Nanobody replacements against a Hyphomicrobiales RNA-binding protein

The target is an RNA-binding protein from Hyphomicrobiales, possibly a single domain of it: MGRRGSSREPDAGDSGGLDTLRLDKWIWFARFQRAREACAELVRKGHVRVNGRRVTQPGSVVRIGDVLTLALPGETRVVEVISLAERREGSEAAAMLYRILESSSRQGRKND

The starting design is a nanobody: EVQLVESGGGLVQAGGSLRLSCVASGISSSLENAAWYRQPPGNERDWVATIMGDAKYYADSVKGRFTVSRDNAKNTLYLQMNSLEPEDTATYYCWDYDEYIWGQGTLVTVSS

Numbering is sequential along each chain, with no antibody scheme. Every structure here, and every gain, loss or tie in stability, is estimated by computation rather than measured.

The binder's CDR2 lies over target strands, with M52 against N51 and V67, and Y57 against V78 and E102. In its CDR3, Y97 covers target N51, G65 and V67, D98 pairs with R53, and Y100 reaches N51, R63 and D66. Binder N33 in CDR1 hydrogen-bonds to the target's N51 backbone. From the framework, Y37 hydrogen-bonds to target E80, W47 rests against R99 and L101, and W102 meets P10.

Each candidate is built from the running best and compared with it. Replacements are always in the binder, and the residues they touch are the target's.

1. Problem: Y57 lies against V78 and E102, while Y97 covers N51, G65 and V67. What do Y57T and Y97S do? Solution: They are predicted to destabilize the complex greatly. The candidate cannot be placed reliably, perhaps because small polar side chains leave both patches uncovered.

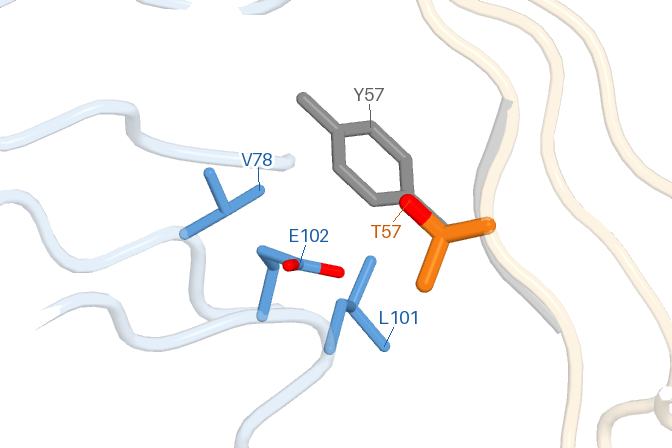
Y57T on the earlier design's pose near V78, L101 and E102, with old side chains gray, new ones orange and target residues blue. The close-ups each come from a single predicted structure, whose polar contacts are dashed; the discussion ignores those that don't recur across predictions.

2. Problem: Y97 also hydrogen-bonds through its backbone to N51, and E99 in CDR3 has no lasting contact. What follows from Y97R and E99T? Solution: This pair is predicted to stabilize the complex greatly and becomes the running best. The binder repositions, and N33 and Y100 lose their hydrogen bonds to N51. R97 spans N51, G65, D66 and V67 and bonds to the G65 backbone, while T99 stays free. Arginine's reach may help, as may shedding a negative charge, but their shares are unknown.

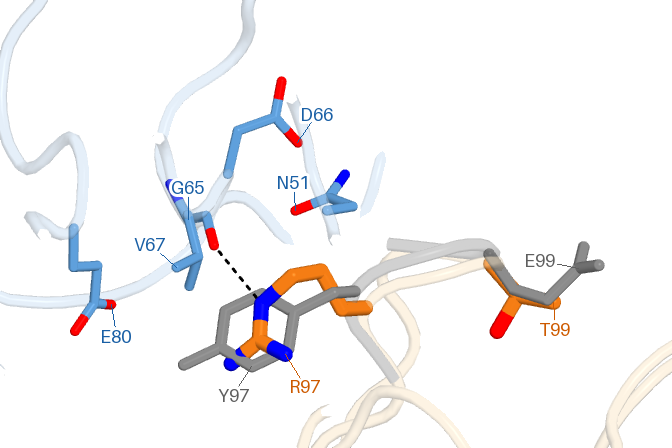
Y97R and E99T, with target N51, G65, D66, V67 and E80.

3. Problem: Y57 now touches V78, L101 and E102, and R97 stretches across N51, G65, D66 and V67. How do Y57R and R97D fare? Solution: Severe destabilization is predicted, and no dependable arrangement emerges. Plausibly, the short aspartate is repelled by target D66, while arginine suits the greasy V78 and L101 poorly.

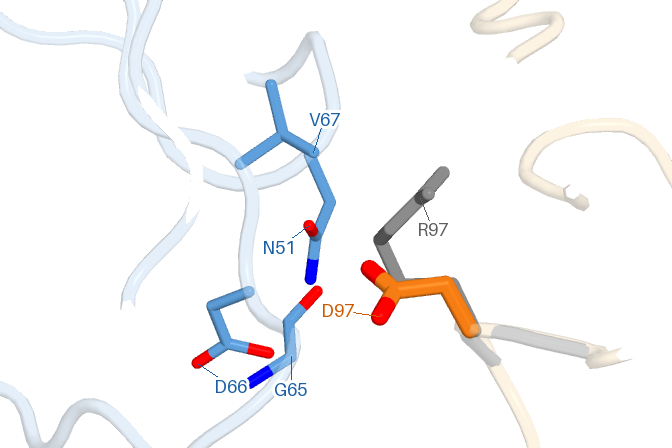
R97D on the earlier design's pose, with target N51, G65, D66 and V67.

4. Problem: K56 in CDR2 holds no regular contact, while Y100 leans on R63 and hydrogen-bonds to D66. What about K56T and Y100R? Solution: The candidate is predicted to stabilize the complex and takes over as the running best. T56 remains free, and R97 loses touch with D66. R100 lies against R63 despite their shared charge and bonds to the I64 backbone. That bond may help, though neither replacement is tested alone.

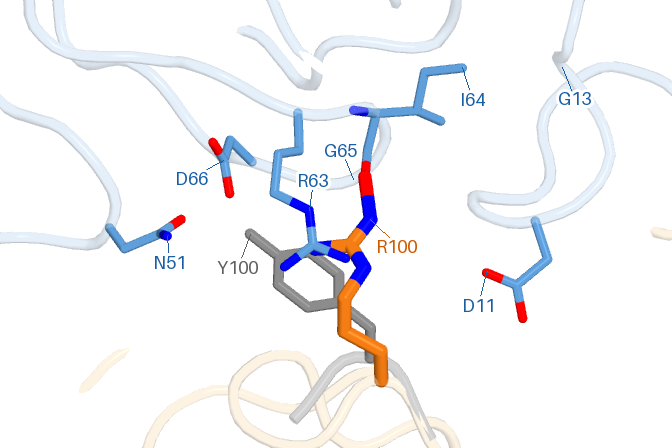
Y100R, with target D11, G13, N51, R63, I64, G65 and D66.

5. Problem: T50 in CDR2 touches L101, and R97 meets N51, V67 and the G65 backbone. What do T50I and R97Y bring? Solution: They are predicted to stabilize the complex, and both enter the running best. I50 only grazes V67 and L101, while Y97 covers N51 and V67. As the binder resettles, E32 gains a salt bridge to R53 and N33 regains N51, though the Y37–E80, W95–G65 and R100–I64 contacts go. The benefit may lie in this overall fit.

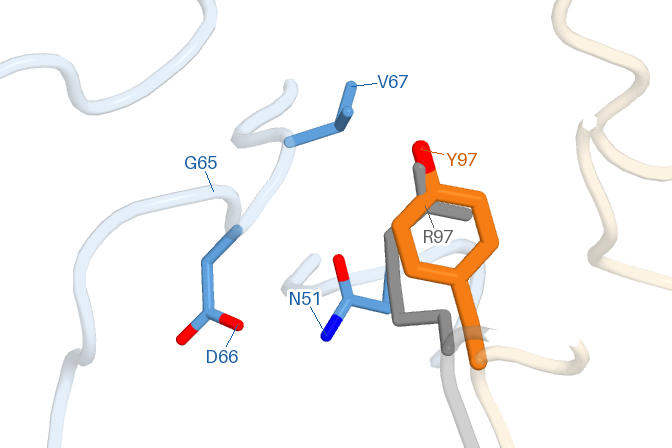
R97Y, with target N51, G65, D66 and V67.

6. Problem: N33 hydrogen-bonds to the N51 backbone, and D98 forms a salt bridge with R53. What happens with N33H and D98L? Solution: The predicted result is a much less stable complex. H33 touches N51 and G52 without the hydrogen bond, and L98 hardly reaches R53. The binder moves and E32 also releases R53, so leaving that arginine without an acidic partner is a likely cost.

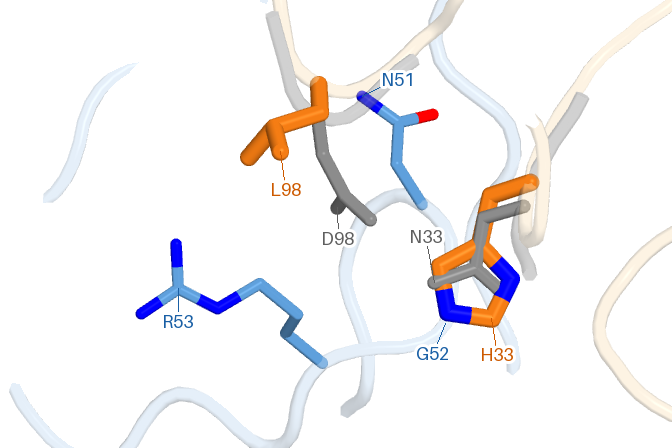
N33H and D98L, with target N51, G52 and R53.

7. Problem: I50 grazes V67 and L101. R100, still near R63, now forms a salt bridge with D66 and hydrogen-bonds to the backbones of D11 and G13. How do I50V and R100L compare? Solution: They are predicted to destabilize the complex sharply. The binder shifts, and neither new residue keeps hold of the target. Leucine cannot supply arginine's charge or side-chain hydrogen bonds, which probably matters more than trimming the marginal I50.

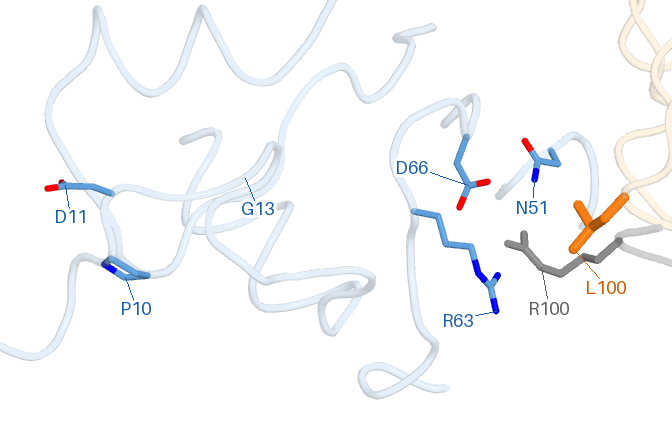
R100L, with target P10, D11, G13, N51, R63 and D66.

8. Problem: N33 bonds to the N51 backbone, and Y57 covers V78, L101 and E102. What is expected of N33L and Y57H? Solution: A large loss of stability is predicted, with no trustworthy placement. Leucine's side chain cannot hydrogen-bond, and histidine is smaller and more polar than tyrosine, so either could contribute.

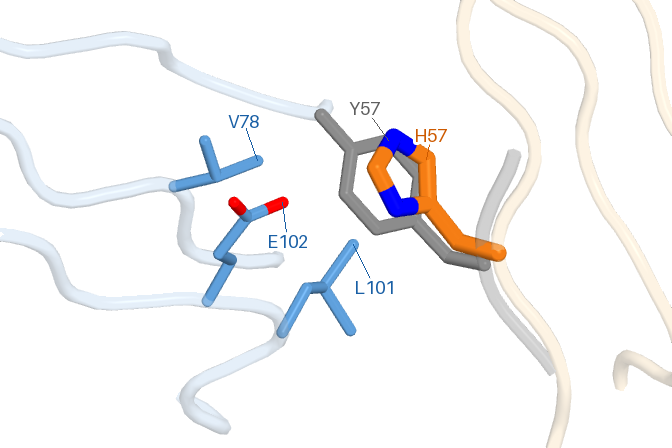
Y57H on the earlier design's pose, with target V78, L101 and E102.

9. Problem: M52 rests against N51 and V67, and Y57 against V78, L101 and E102. Do M52I and Y57I change anything? Solution: They are predicted to destabilize the complex. Both isoleucines keep those partners, and I52 adds G52, but the binder moves and W47 loses a hydrogen bond to E80. Branched side chains may fit less well, though the contacts do not settle the cause.

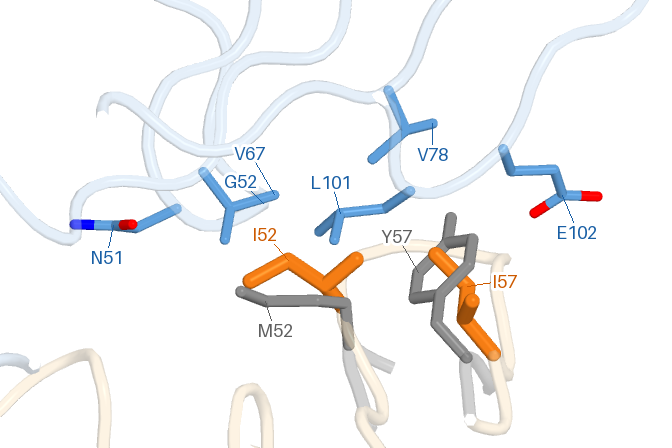
Y57I and M52I, with target N51, G52, V67, V78, L101 and E102.

10. Problem: M52 meets N51 and V67, while W95 in CDR3 lies against P10 and A12. What comes of M52F and W95L? Solution: Predicted stability is essentially unchanged, so the running best stands. F52 keeps both partners and adds G52, while L95 disengages. In the altered pose, new N33–G52 and I50–V67 contacts may help offset that loss and those of E32–R53 and W47–E80.

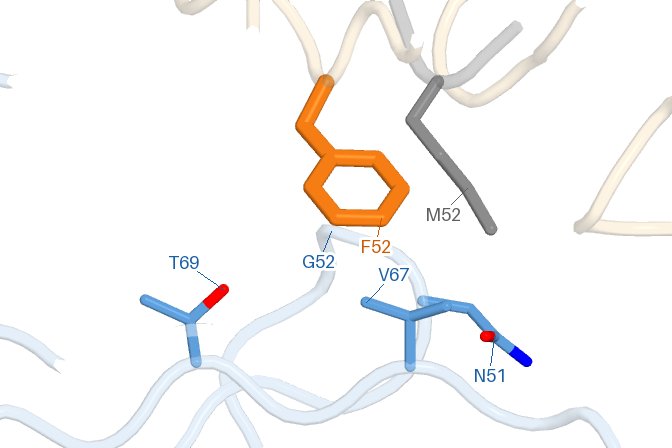
M52F, with target N51, G52, V67 and T69.

11. Problem: E32 in CDR1 pairs with R53, and Y57 covers V78, L101 and E102. How do E32L and Y57T perform? Solution: The pair is predicted to destabilize the complex heavily. L32 scarcely meets R53, and T57 retains only L101. Because candidate 10 loses the same salt bridge without net harm, the shrunken side chain at 57 is the likelier cause.

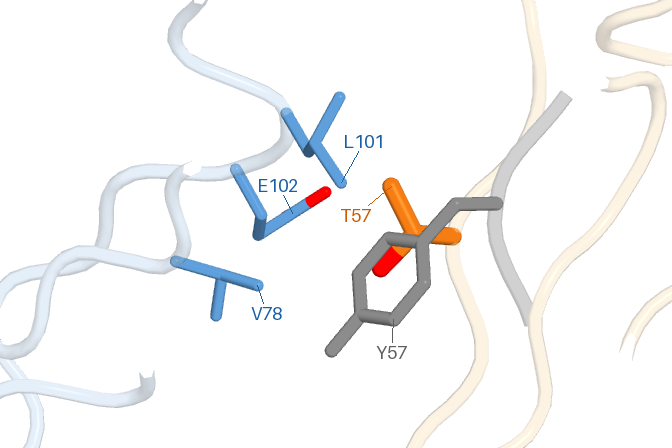
Y57T, with target V78, L101 and E102.

12. Problem: M52 and Y97 both lie against N51 and V67. What is the effect of M52V and Y97H? Solution: The complex is predicted to be far less stable. V52 keeps both partners, while H97 retains N51 and bonds to the G65 backbone but loses V67. New Y37–E80 and R100–I64 hydrogen bonds accompany the loss of W47–E80. Thinner cover over the hydrophobic V67 may be responsible, even though I50 now touches it.

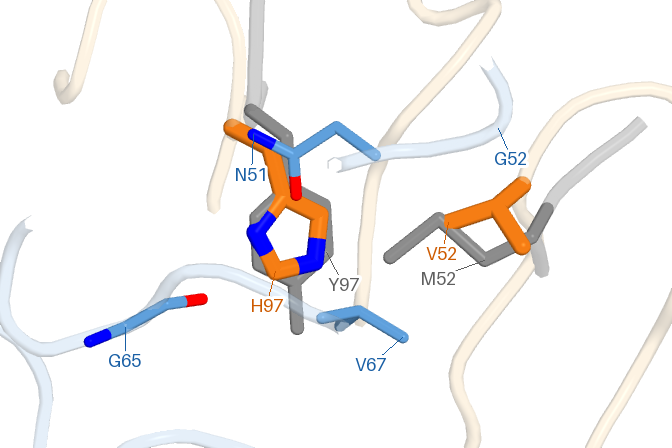
M52V and Y97H, with target N51, G52, G65 and V67.

13. Problem: Y57 covers V78, L101 and E102, while R100 links D11, G13 and D66. What do Y57F and R100Y do? Solution: Strong destabilization is predicted. The binder moves, yet F57 keeps the same partners. Y100 touches R63 and hydrogen-bonds to N51 and D66, but lacks the salt bridge and the bonds to D11 and G13. Those losses seem likelier causes than the missing hydroxyl at 57, which is not tested alone.

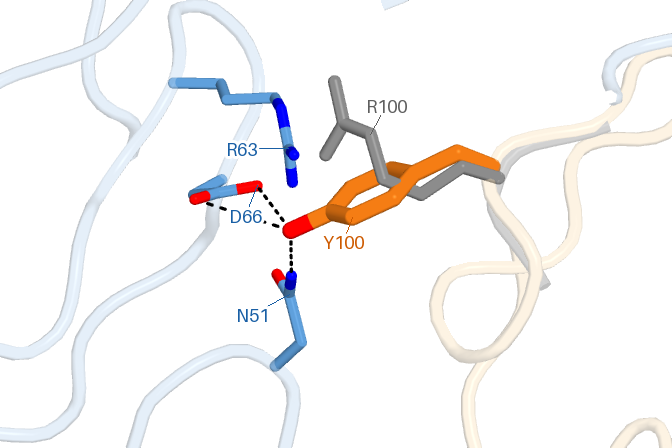
R100Y, with the old binder laid onto the new pose, near target N51, R63 and D66.

14. Problem: E32 forms a salt bridge with R53, and Y57 lies over V78, L101 and E102. What follows from E32R and Y57I? Solution: This candidate is predicted to destabilize the complex. In a changed pose, R32 has no regular partner and I57 loses V78. Exchanging an attractive charge near R53 for a repulsive one may add to the cost of reduced coverage.

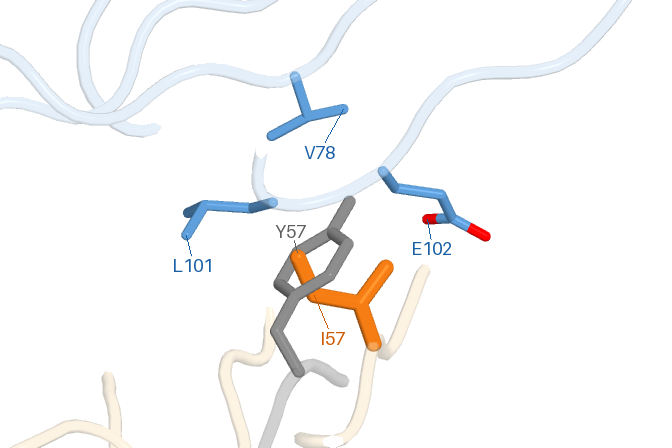
Y57I, with target V78, L101 and E102.

15. Problem: Y97 covers N51 and V67, and R100 holds D11, G13 and D66. How do Y97L and R100Y fare? Solution: Predicted stability falls steeply. L97 touches N51 and bonds to it through the backbone, but misses V67. Y100 meets R63 and hydrogen-bonds to D66 without holding D11 or G13. The binder shifts and Y57 leaves L101, so both hydrophobic and polar losses probably count.

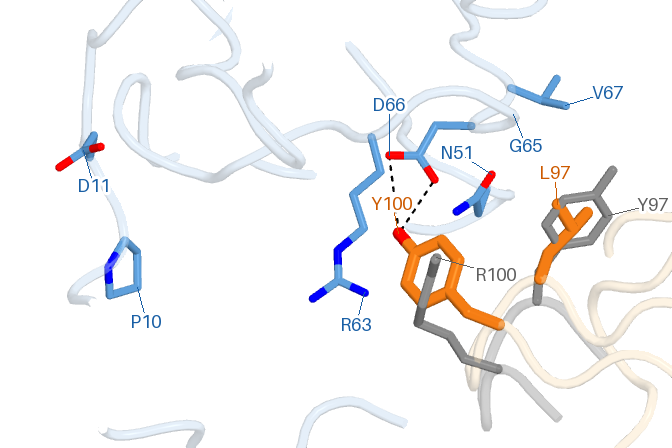
R100Y and Y97L, with target P10, D11, N51, R63, G65, D66 and V67.

16. Problem: Y57 rests against V78, L101 and E102, and R100 pairs with D66 while bonding to D11 and G13. What about Y57F and R100E? Solution: They are predicted to destabilize the complex greatly. As the binder repositions, F57 keeps its partners and adds S103, but E100 merely brushes R8. Glutamate is probably unwelcome beside the acidic D11 and D66.

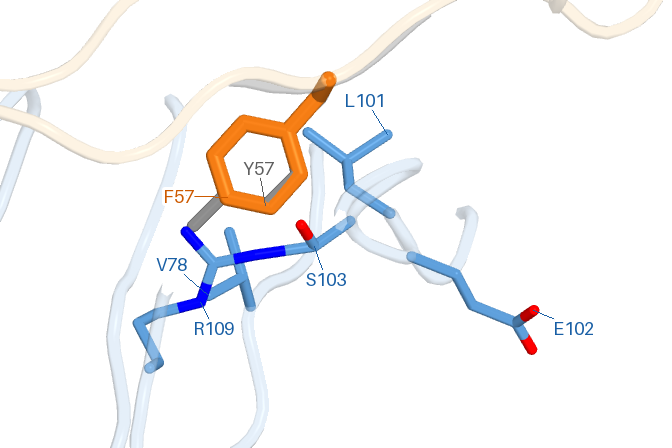
Y57F, with the old binder laid onto the new pose, near target V78, L101, E102, S103 and R109.

17. Problem: Y57 touches V78, L101 and E102, and R100 engages D11, G13 and D66. What results from Y57F and R100W? Solution: A major loss of stability is predicted. The binder moves, F57 loses L101, and W100 lies against R63 and G65 without hydrogen bonds. Aromatic bulk apparently cannot substitute for arginine's polar links.

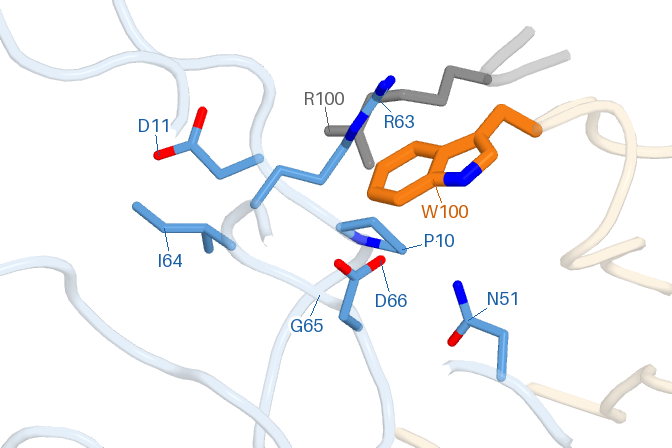
R100W, with target P10, D11, N51, R63, I64, G65 and D66.

The overall best is candidate 5, which carries T50I, K56T, E99T and Y100R, with Y97 restored: EVQLVESGGGLVQAGGSLRLSCVASGISSSLENAAWYRQPPGNERDWVAIIMGDATYYADSVKGRFTVSRDNAKNTLYLQMNSLEPEDTATYYCWDYDTRIWGQGTLVTVSS

Its interface is modelled with confidence, and it is predicted to form a far more stable complex than the starting design.

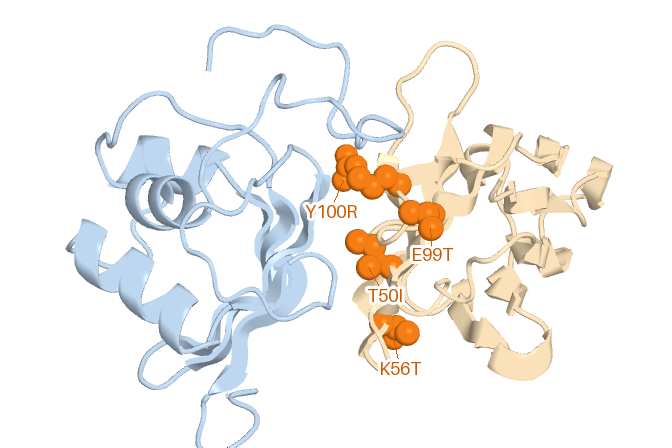
The whole final complex, with the target pale blue, the binder pale orange and side chains that differ from the start as orange spheres.

Since replacements always come in pairs, preferences at single positions are inferences. The predictions favor arginine at binder position 100, linking target D66 to the D11–G13 loop. They favor tyrosine at 57, over target V78, L101 and E102, and tyrosine or arginine at 97, reaching both N51 and V67. Position 52 suits methionine, and phenylalanine appears tolerable alongside W95L. Binder N33 supplies a hydrogen bond to the target's N51 backbone, and the acidic D98 and E32 complement target R53. The unaltered framework supports these contacts, with binder R45 pairing with target E9, D46 with R8 and R99, and W47 resting against R99 and L101.

The predictions argue against smaller or charged side chains at 57, residues at 97 that fall short of V67, and removing the hydrogen bond at 33 or every acidic partner of target R53. They also disfavor hydrophobic, aromatic or acidic substitutes for the binder's R100.